# An antibody Fv against a histidine-centred helical site

A histidine on a helix sat at the centre of this site, surrounded by all three heavy-chain loops of an antibody Fv. It belonged to the target, a bacterial protein annotated as large polyvalent protein associated domain-containing. All structures and outcomes here were computed, and none was tested experimentally.

Target sequence: MMYPYMTLADETEIVHSQIIEKDGMRKVIVNFERPTEDGFDSARCELPDYKWTERQGYSDEEIAMFEELLHNNAHLLYRYAENGGIQIA

Starting Fv: VH: QVQLVQSGAEVKKPGASVKVSCKGSGYDFDYSRIHWVRQAPGQRLEWIGEIFSVGSVTKYNQKFKGRVTLTVDISASTAYMELSSLRSEDTAVYYCARPDDDYMPYVLIGIWGQGTLVTVSS VL: DVVMTQSPLSLPVTPGEPASISCRSSQSLDNSILIILLNWYLQKPGQSPQLLIYGVSNRASGVPDRFSGSGSGTDFTLKISRVEAEDVGVYYCMQFTQLPYTFGQGTKVEIK

Predicted complex (target, then binder):
């Protein structure tokens, strides 16, 4: 299940998973998706290793910026992932 | 109510190591991110590195790589910075700091500890 | 490393007068997706640094509206519209756009 986190100025929607306990690690999956004229750009990253498992349409520079954003936000992504996401009415 | 309280001042000889502690209170340390910054007398602030508690993921300023080790003890709500092979130019006030979540995602270094003076002299 | 250069390094002011501090980065801090990660801190004598301005122009909670920030690219400015005695200390700009994160040299504001 994916929970809303943030929408960027380019309309990239960032969503995150709940805590996933795997291999003795607490993981969070983060998805990025941006509408385009013909469909969507998408990317997926697994914390805490910052492993990019999907990438379509985003440039190298954009992925680098997203990775830095994830580093800077990881503490909140984990907090929200444990608590069932941001409580949005 | 959120606080970072650091260990006391240290006097060390060149070549020794120092380990500064930074205890957090008033928040959940399970998903903590701690930055370390130093200020030598009369000098600018200098970022040393950061640690995120999950996976103990670290990033270091390359200036200090090989000499600095950052760790976290979640059960003690405490982060540590260890600096080895001390030199006289390492004399500084060492600060820990954390993000200020009220200003997400823009303030990575917002809540500061009180600082720990480390003096390196022969 | 991104070098942050502040001007002036020393700024004696008369209370009630405006003050302006420049911060220049060696590389553009602009990006097309995120806000510019440029903050201003004040370190009062004997204290830890405290946040004043985040994301170029946003005041932190409790910071008086006489403080304002502006800029883009490589050029950033902190302004104090009417300096008060409590504003003395060293002001630092800081960038978070790339590692290592770096600070300016500081600008010492003092009452003349």
């Amino acid at each position: 299940m994916m929970y809303p986190y943030m929408t960027l100025a380019d309309e990239t929607e960032i969503v995150h998973s709940q805590i996933i306990e795997k291999d003795g690690m607490r993981k969070v999956i983060v998805n990025f998706e941006r509408p385009t004229e013909d469909g969507f750009d998408s990317a997926r990253c697994e914390l805490p290793d910052y492993k990019w498992t999907e990438r379509q349409g985003y440039s190298d520079e954009e992925i680098a910026m997203f990775e830095e954003l994830l580093h800077n936000n990881a503490h909140l992504l984990y907090r929200y992932a444990e608590n069932g996401g941001i409580q949005i009415a | 109510q959120v606080q970072l309280v650091q260990s006391g001042a240290e006097v060390k000889k060149p070549g020794a190591s120092v380990k500064v502690s930074c205890k957090g209170s008033g928040y959940d340390f399970d998903y903590s991110r701690i930055h370390w910054v130093r200020q030598a007398p009369g000098q600018r602030l200098e970022w040393i590195g950061e640690i995120f508690s999950v996976g103990s993921v670290t990033k270091y300023n390359q200036k200090f790589k090989g000499r600095v080790t950052l760790t976290v003890d979640i059960s003690a709500s405490t982060a540590y910075m260890e600096l080895s092979s001390l030199r006289s130019e390492d004399t500084a006030v060492y600060y820990c700091a954390r993000p200020d979540d009220d200003y997400m995602p823009y303030v990575l270094i917002g809540i500061w500890g009180q600082g720990t003076l480390v003096t390196v002299s022969s | 490393d991104v070098v942050m250069t502040q001007s002036p390094l020393s700024l004696p002011v008369t209370p009630g007068e405006p003050a302006s501090i420049s911060c220049r980065s060696s590389q553009s801090l602009d990006n097309s997706i995120l806000i510019i990660l440029l903050n201003w801190y004040l370190q009062k004598p004997g204290q830890s640094p405290q946040l004043l301005i985040y994301g170029v122009s946003n005041r932190a909670s409790g910071v008086p509206d006489r403080f304002s920030g502006s800029g883009s690219g490589t050029d950033f400015t902190l302004k104090i519209s009417r300096v008060e005695a409590e504003d003395v200390g060293v002001y630092y700009c800081m960038q978070f756009t790339q590692l290592p994160y770096t600070f300016g040299q500081g600008t010492k504001v003092e009452i003349k």

Numbering is sequential along each chain. Binder residues are marked heavy or light, and unmarked residues, like that histidine, H75, are the target's.

## The light-chain edge and CDR-H3

Binding under light Y101→W was predicted to be severely impaired. This CDR-L3 tyrosine had hydrogen-bonded to E68 and N72, and with tryptophan the Fv could not be placed reliably. Perhaps the indole was too bulky. The start remained the current lead.

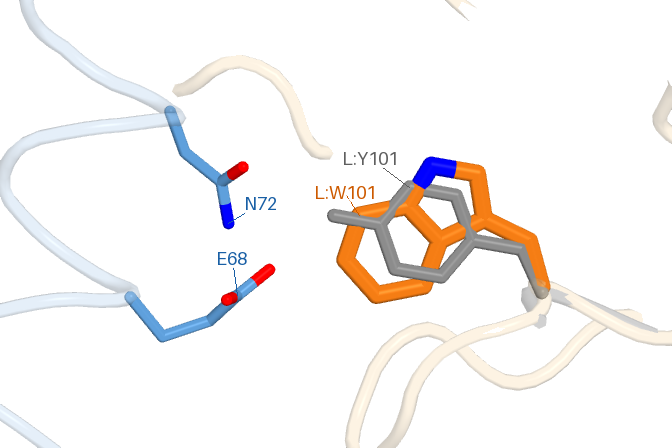
Light Y101→W is laid onto the earlier pose near E68 and N72, with the old side chain gray, the new orange and target residues blue. These views use one predicted model apiece and draw its polar contacts as dashes; the text counts only contacts that most of the models share.

Heavy M104→G / light L34→G / light L99→F made the Fv a better predicted binder, and all three were carried forward. The methionine had lain against N73, H75 and L76, whereas glycine only grazed L76. The two light positions, previously without steady contacts, now brushed A9 and made a backbone hydrogen bond to E68, respectively. Nearby, heavy P105 reached L76 and light I33 bonded backbone to backbone with A9. The glycines may have let the loops settle, though no substitution was tested alone.

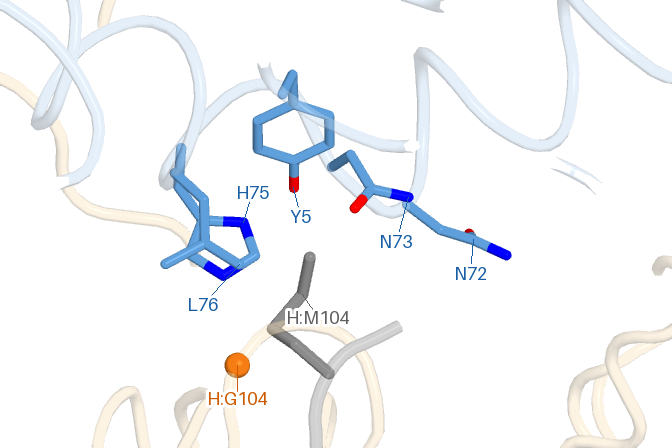
Heavy M104→G is shown with N73, H75 and L76.

Under heavy P105→L / light F99→K, modelled binding was essentially unaffected, and the lead stood. Leucine loosened the proline's packing against M6 and L76. Lysine gained a salt bridge to E68 and a hydrogen bond to N72, but N72 lost its contacts with heavy L108 and light Y101, so gains and losses may have cancelled.

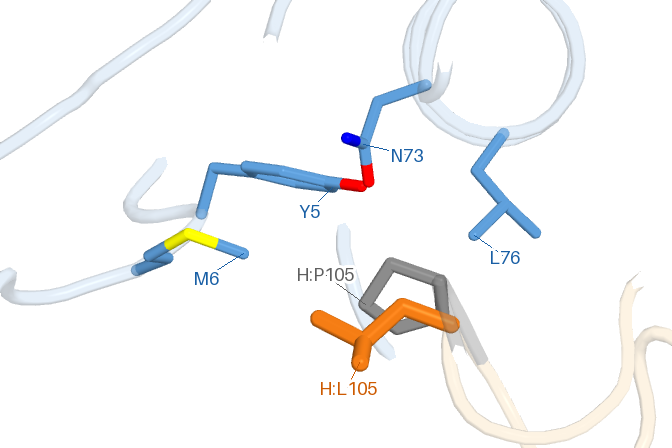
Heavy P105→L is shown with M6, N73 and L76.

## CDR-H1, CDR-H2 and the periphery

The heavy V54→W variant was expected to lose affinity and was dropped. Valine had rested against P48 and Y78. Tryptophan traded P48 for R26 and hydrogen-bonded to Y78, while heavy Y31 lost its packing with E82 and heavy P105 with L76. The large ring probably shifted the wider fit.

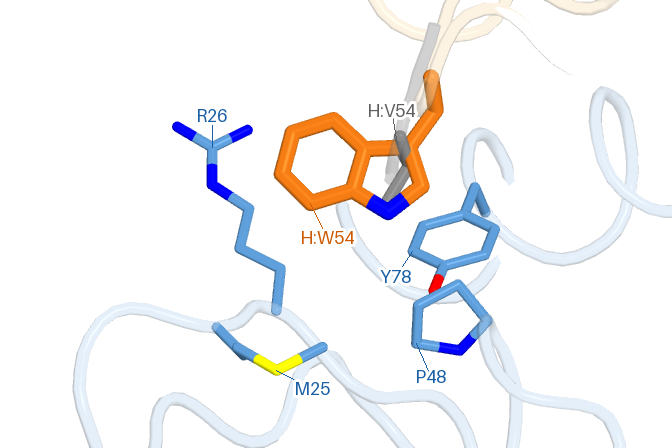
Heavy V54→W is shown with R26, P48 and Y78.

Predicted binding under heavy S32→A was preserved. Neither side chain made steady contact with the target, and the lead kept serine.

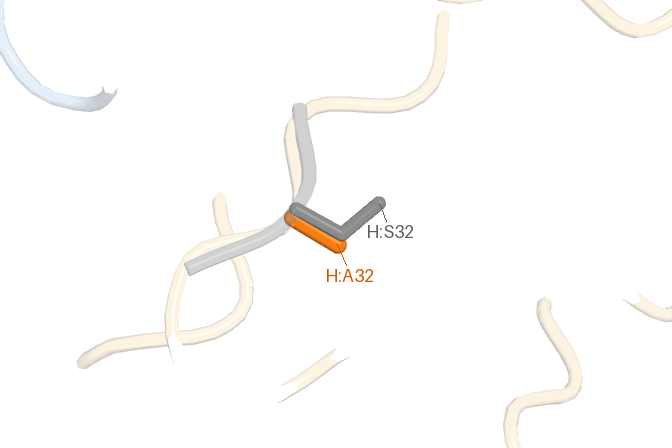
Heavy S32→A is shown, with no target residue close enough to draw.

Heavy G110→A / light T97→S made no real difference to computed binding and was not adopted. The heavy position stayed out of contact, and serine skimmed E68 as threonine had. New packing of heavy V57 against P48 and light F99 against E68 brought no evident benefit.

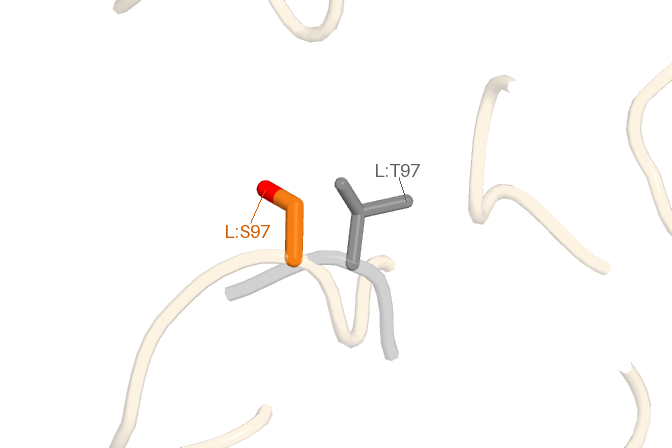
Light T97→S is shown, with no target residue within drawing range.

Under heavy Y31→E / heavy F52→V / light Q98→D, predicted binding was far worse, with no dependable pose. The tyrosine had hydrogen-bonded to R26 and E82, the phenylalanine had covered A74, H75 and Y78, and the glutamine had just reached E68. Losing two rings while adding acids near E82 and E68 plausibly hurt, but the effects could not be separated.

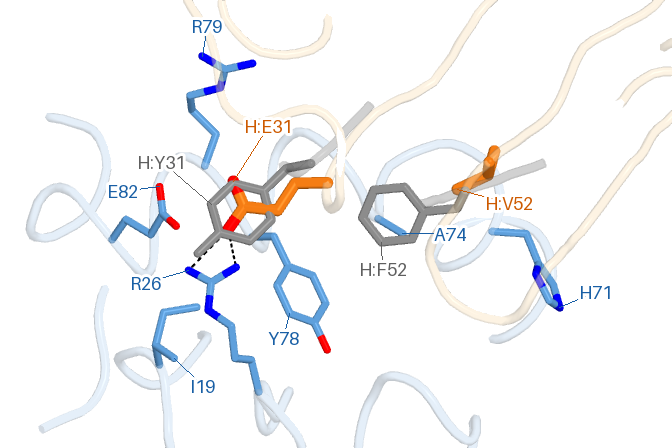
Heavy Y31→E / heavy F52→V is shown with R26, A74, Y78 and E82.

## The hydrophobic patch under CDR-L1

The light I33→P variant was expected to keep the lead's affinity. Proline, which has no amide hydrogen, lost the backbone bond to A9 but still lay against L8 and M65, suggesting that the bond was dispensable.

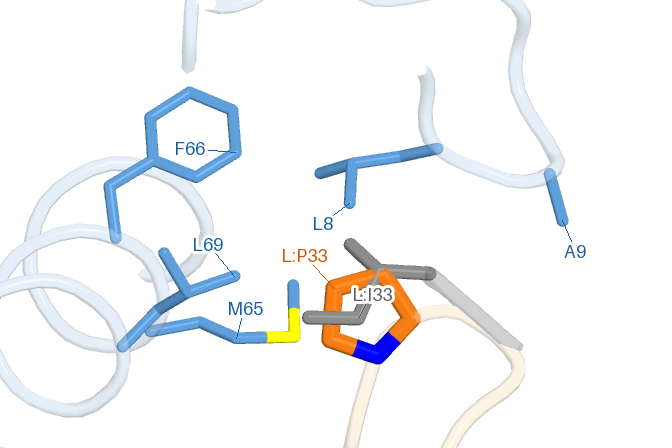
Light I33→P is shown with L8, A9 and M65.

Modelled binding under light I33→L was also preserved. Leucine kept M65 and exchanged L8 and A9 for L69, while heavy D30 gained a salt bridge to R26. The patch seemed to accept several nonpolar shapes, and the lead retained isoleucine.

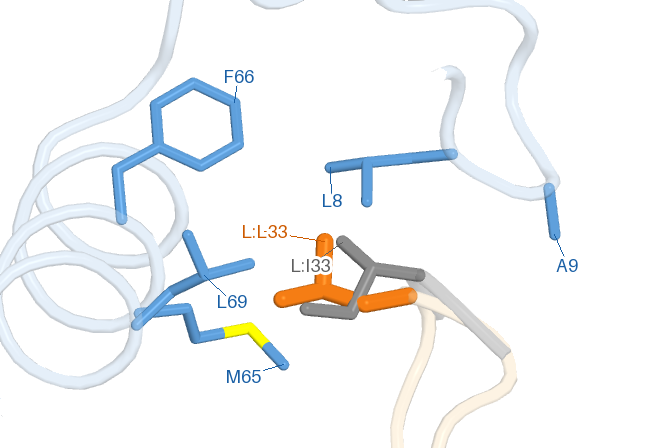
Light I33→L is shown with L8, M65 and L69.

## The helix face from A74 to R79

Heavy E50→S / heavy F52→W made the Fv a worse predicted binder. Serine gave up a faint contact with H71. Tryptophan kept the phenylalanine's partners and added P48 and Y50, but heavy R33 shifted its packing from H75 to H71. Either that rearrangement or the missing glutamate could have outweighed the added surface.

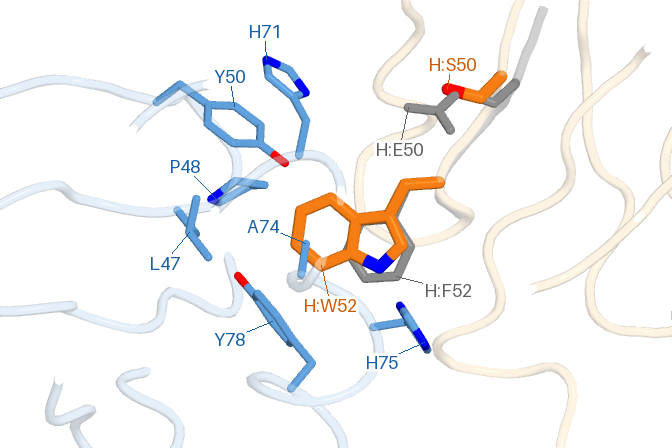
Heavy E50→S / heavy F52→W is shown with P48, Y50, H71, H75 and Y78.

Under heavy V54→L / light S32→P, computed binding was better, and this became the current lead. Leucine held Y78 but left P48. Proline rested against M65, where serine had only brushed A9, D10 and M65. Meanwhile heavy F52 lost Y78 and light I33 lost M65, so the contacts did not clearly explain the gain. Proline may have stiffened CDR-L1, but the credit belonged to the pair.

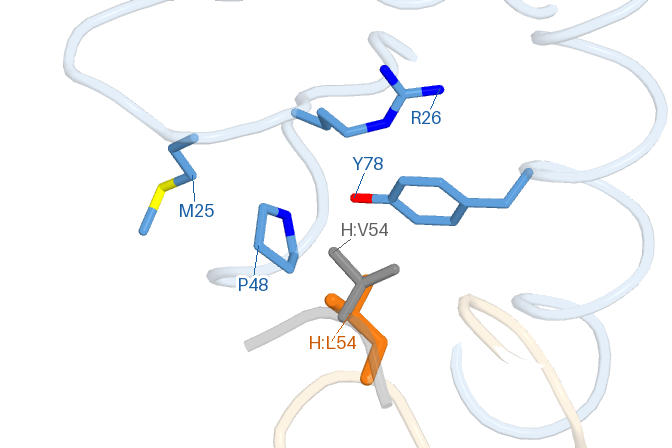
Heavy V54→L is shown with M25, R26, P48 and Y78.

The heavy D101→R / heavy G104→S variant was predicted to lose much of its affinity and had no trustworthy pose. The aspartate had lain against L76 and formed a salt bridge with R79, while the glycine had skimmed L76 and Y80. Arginine facing arginine was a likely cause, although the serine may have contributed.

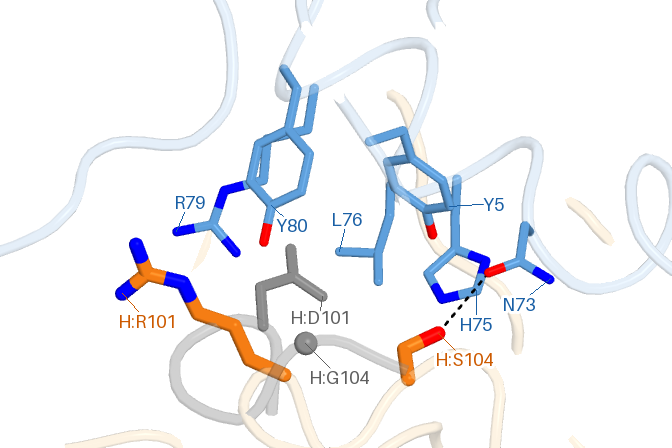
Heavy D101→R / heavy G104→S is shown with L76, R79 and Y80.

Predicted binding under heavy F52→L / heavy L54→M / heavy P105→W was greatly impaired, again without a reliable placement. The original residues had covered A74 and H75, Y78, and M6 and L76, respectively. Crowding by tryptophan and loss of the phenyl ring were both plausible causes.

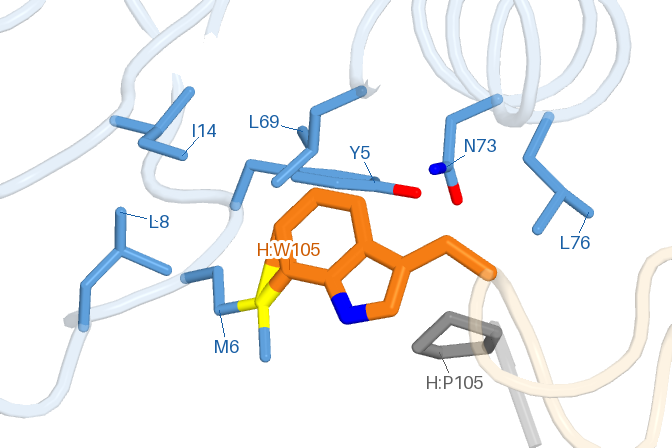
Heavy P105→W is shown with M6, L69, N73 and L76.

Heavy R33→L made the Fv bind better in the prediction and joined the lead. Arginine had touched N72 and hydrogen-bonded to H75 and the H71 backbone, whereas leucine simply leaned on H75. Around it, heavy F52 regained Y78, heavy L54 reached R26, and heavy D30 formed a salt bridge with R26. The arginine's bonds may not have repaid the cost of partly burying its charge.

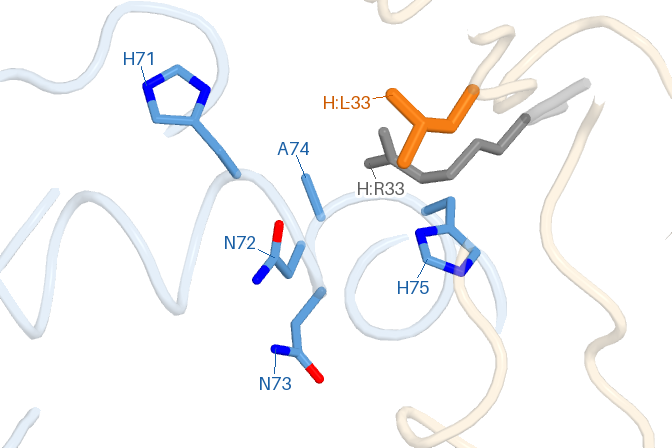
Heavy R33→L is shown with H71, N72 and H75.

Under heavy Y31→K / heavy F52→S, modelled binding was far worse, and no convincing pose emerged. Both rings had flanked Y78, with the tyrosine also bonding to R26. Lysine presumably brought an unwelcome positive charge toward R26, and serine offered little to cover A74 and H75.

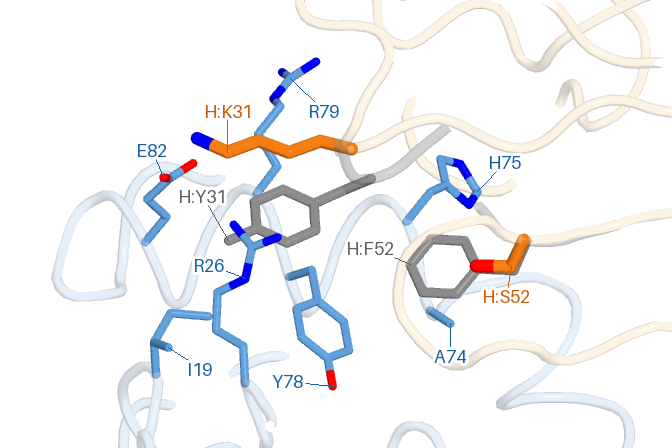
Heavy Y31→K / heavy F52→S is laid onto the earlier pose near R26, H75, Y78 and E82.

The heavy P99→A variant was expected to lose affinity, so proline stayed. Both residues lay against H75, and heavy Y31 even gained a hydrogen bond to E82. The contacts did not explain the loss, though proline may have braced the base of CDR-H3.

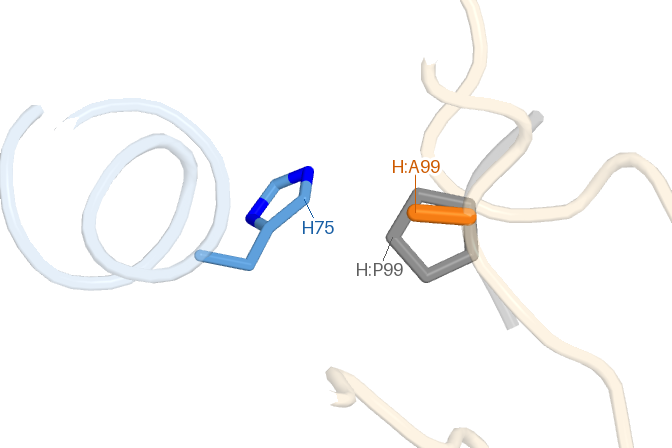
Heavy P99→A is shown with H75.

## Around N72 and Y50

Binding under light Y101→Q was predicted to be improved, and the substitution was kept. The tyrosine's hydrogen bond to N72 disappeared, glutamine made no steady contact, and light F99 came away from H71. Lost contacts could hardly explain a gain, but the earlier tryptophan result suggested that less bulk suited this position.

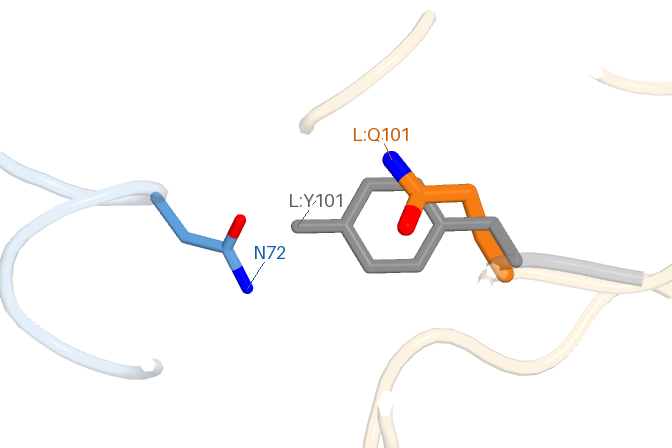
Light Y101→Q is shown with N72.

Heavy V57→I / heavy G104→L / light N31→D made the Fv a far worse predicted binder. Isoleucine only grazed Y50, where valine had sat firmly, and the light position stayed out of steady contact. Leucine settled against L76 while heavy P105 lost it, and R26 lost its salt bridge to heavy D30 and its packing with heavy Y31. The leucine may have displaced its neighbour, but its effect was not isolated.

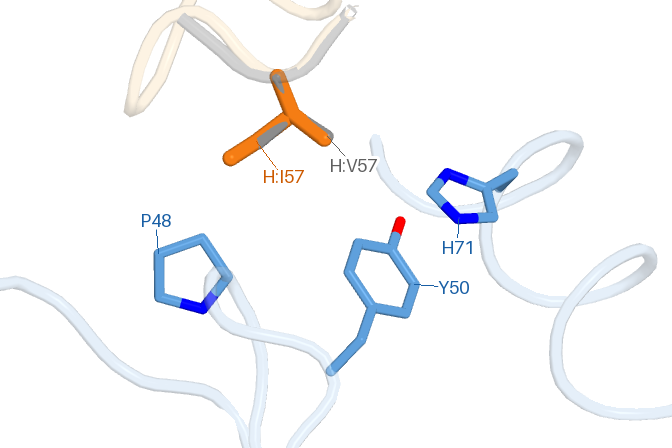
Heavy V57→I is shown with P48, Y50 and H71.

## The whole interface

The best design carried heavy R33→L / heavy V54→L / heavy M104→G / light S32→P / light L34→G / light L99→F / light Y101→Q. Its predicted binding was far better than the start's, and its interface was modelled with confidence.

Final Fv: VH: QVQLVQSGAEVKKPGASVKVSCKGSGYDFDYSLIHWVRQAPGQRLEWIGEIFSLGSVTKYNQKFKGRVTLTVDISASTAYMELSSLRSEDTAVYYCARPDDDYGPYVLIGIWGQGTLVTVSS VL: DVVMTQSPLSLPVTPGEPASISCRSSQSLDNPIGIILLNWYLQKPGQSPQLLIYGVSNRASGVPDRFSGSGSGTDFTLKISRVEAEDVGVYYCMQFTQFPQTFGQGTKVEIK

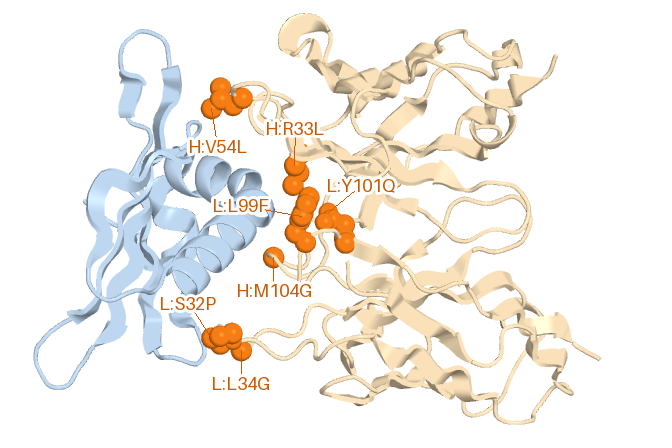
The final complex is shown with the target pale blue, the binder pale orange and the side chains that differ from the start as orange spheres.

The predictions favored nonpolar packing around H75 from heavy L33, heavy F52 and heavy P99, with an aromatic heavy Y31 against R26 and Y78. Acids at heavy D30 and heavy D101 met R26 and R79. The case for heavy Y31, heavy F52 and heavy D101 rested on contacts and combined substitutions, as did that for glycine at heavy 104, leucine at heavy 54 and proline at light 32. Light 33 accepted isoleucine, leucine or proline, and light 101 did best as glutamine.

They disfavored tryptophan at heavy 54 or light 101, alanine at heavy 99, and combinations that removed both rings beside Y78 or pointed a positive charge at R26 or R79. Extra hydrogen bonds were a poor guide, since two single substitutions improved predicted binding while giving them up.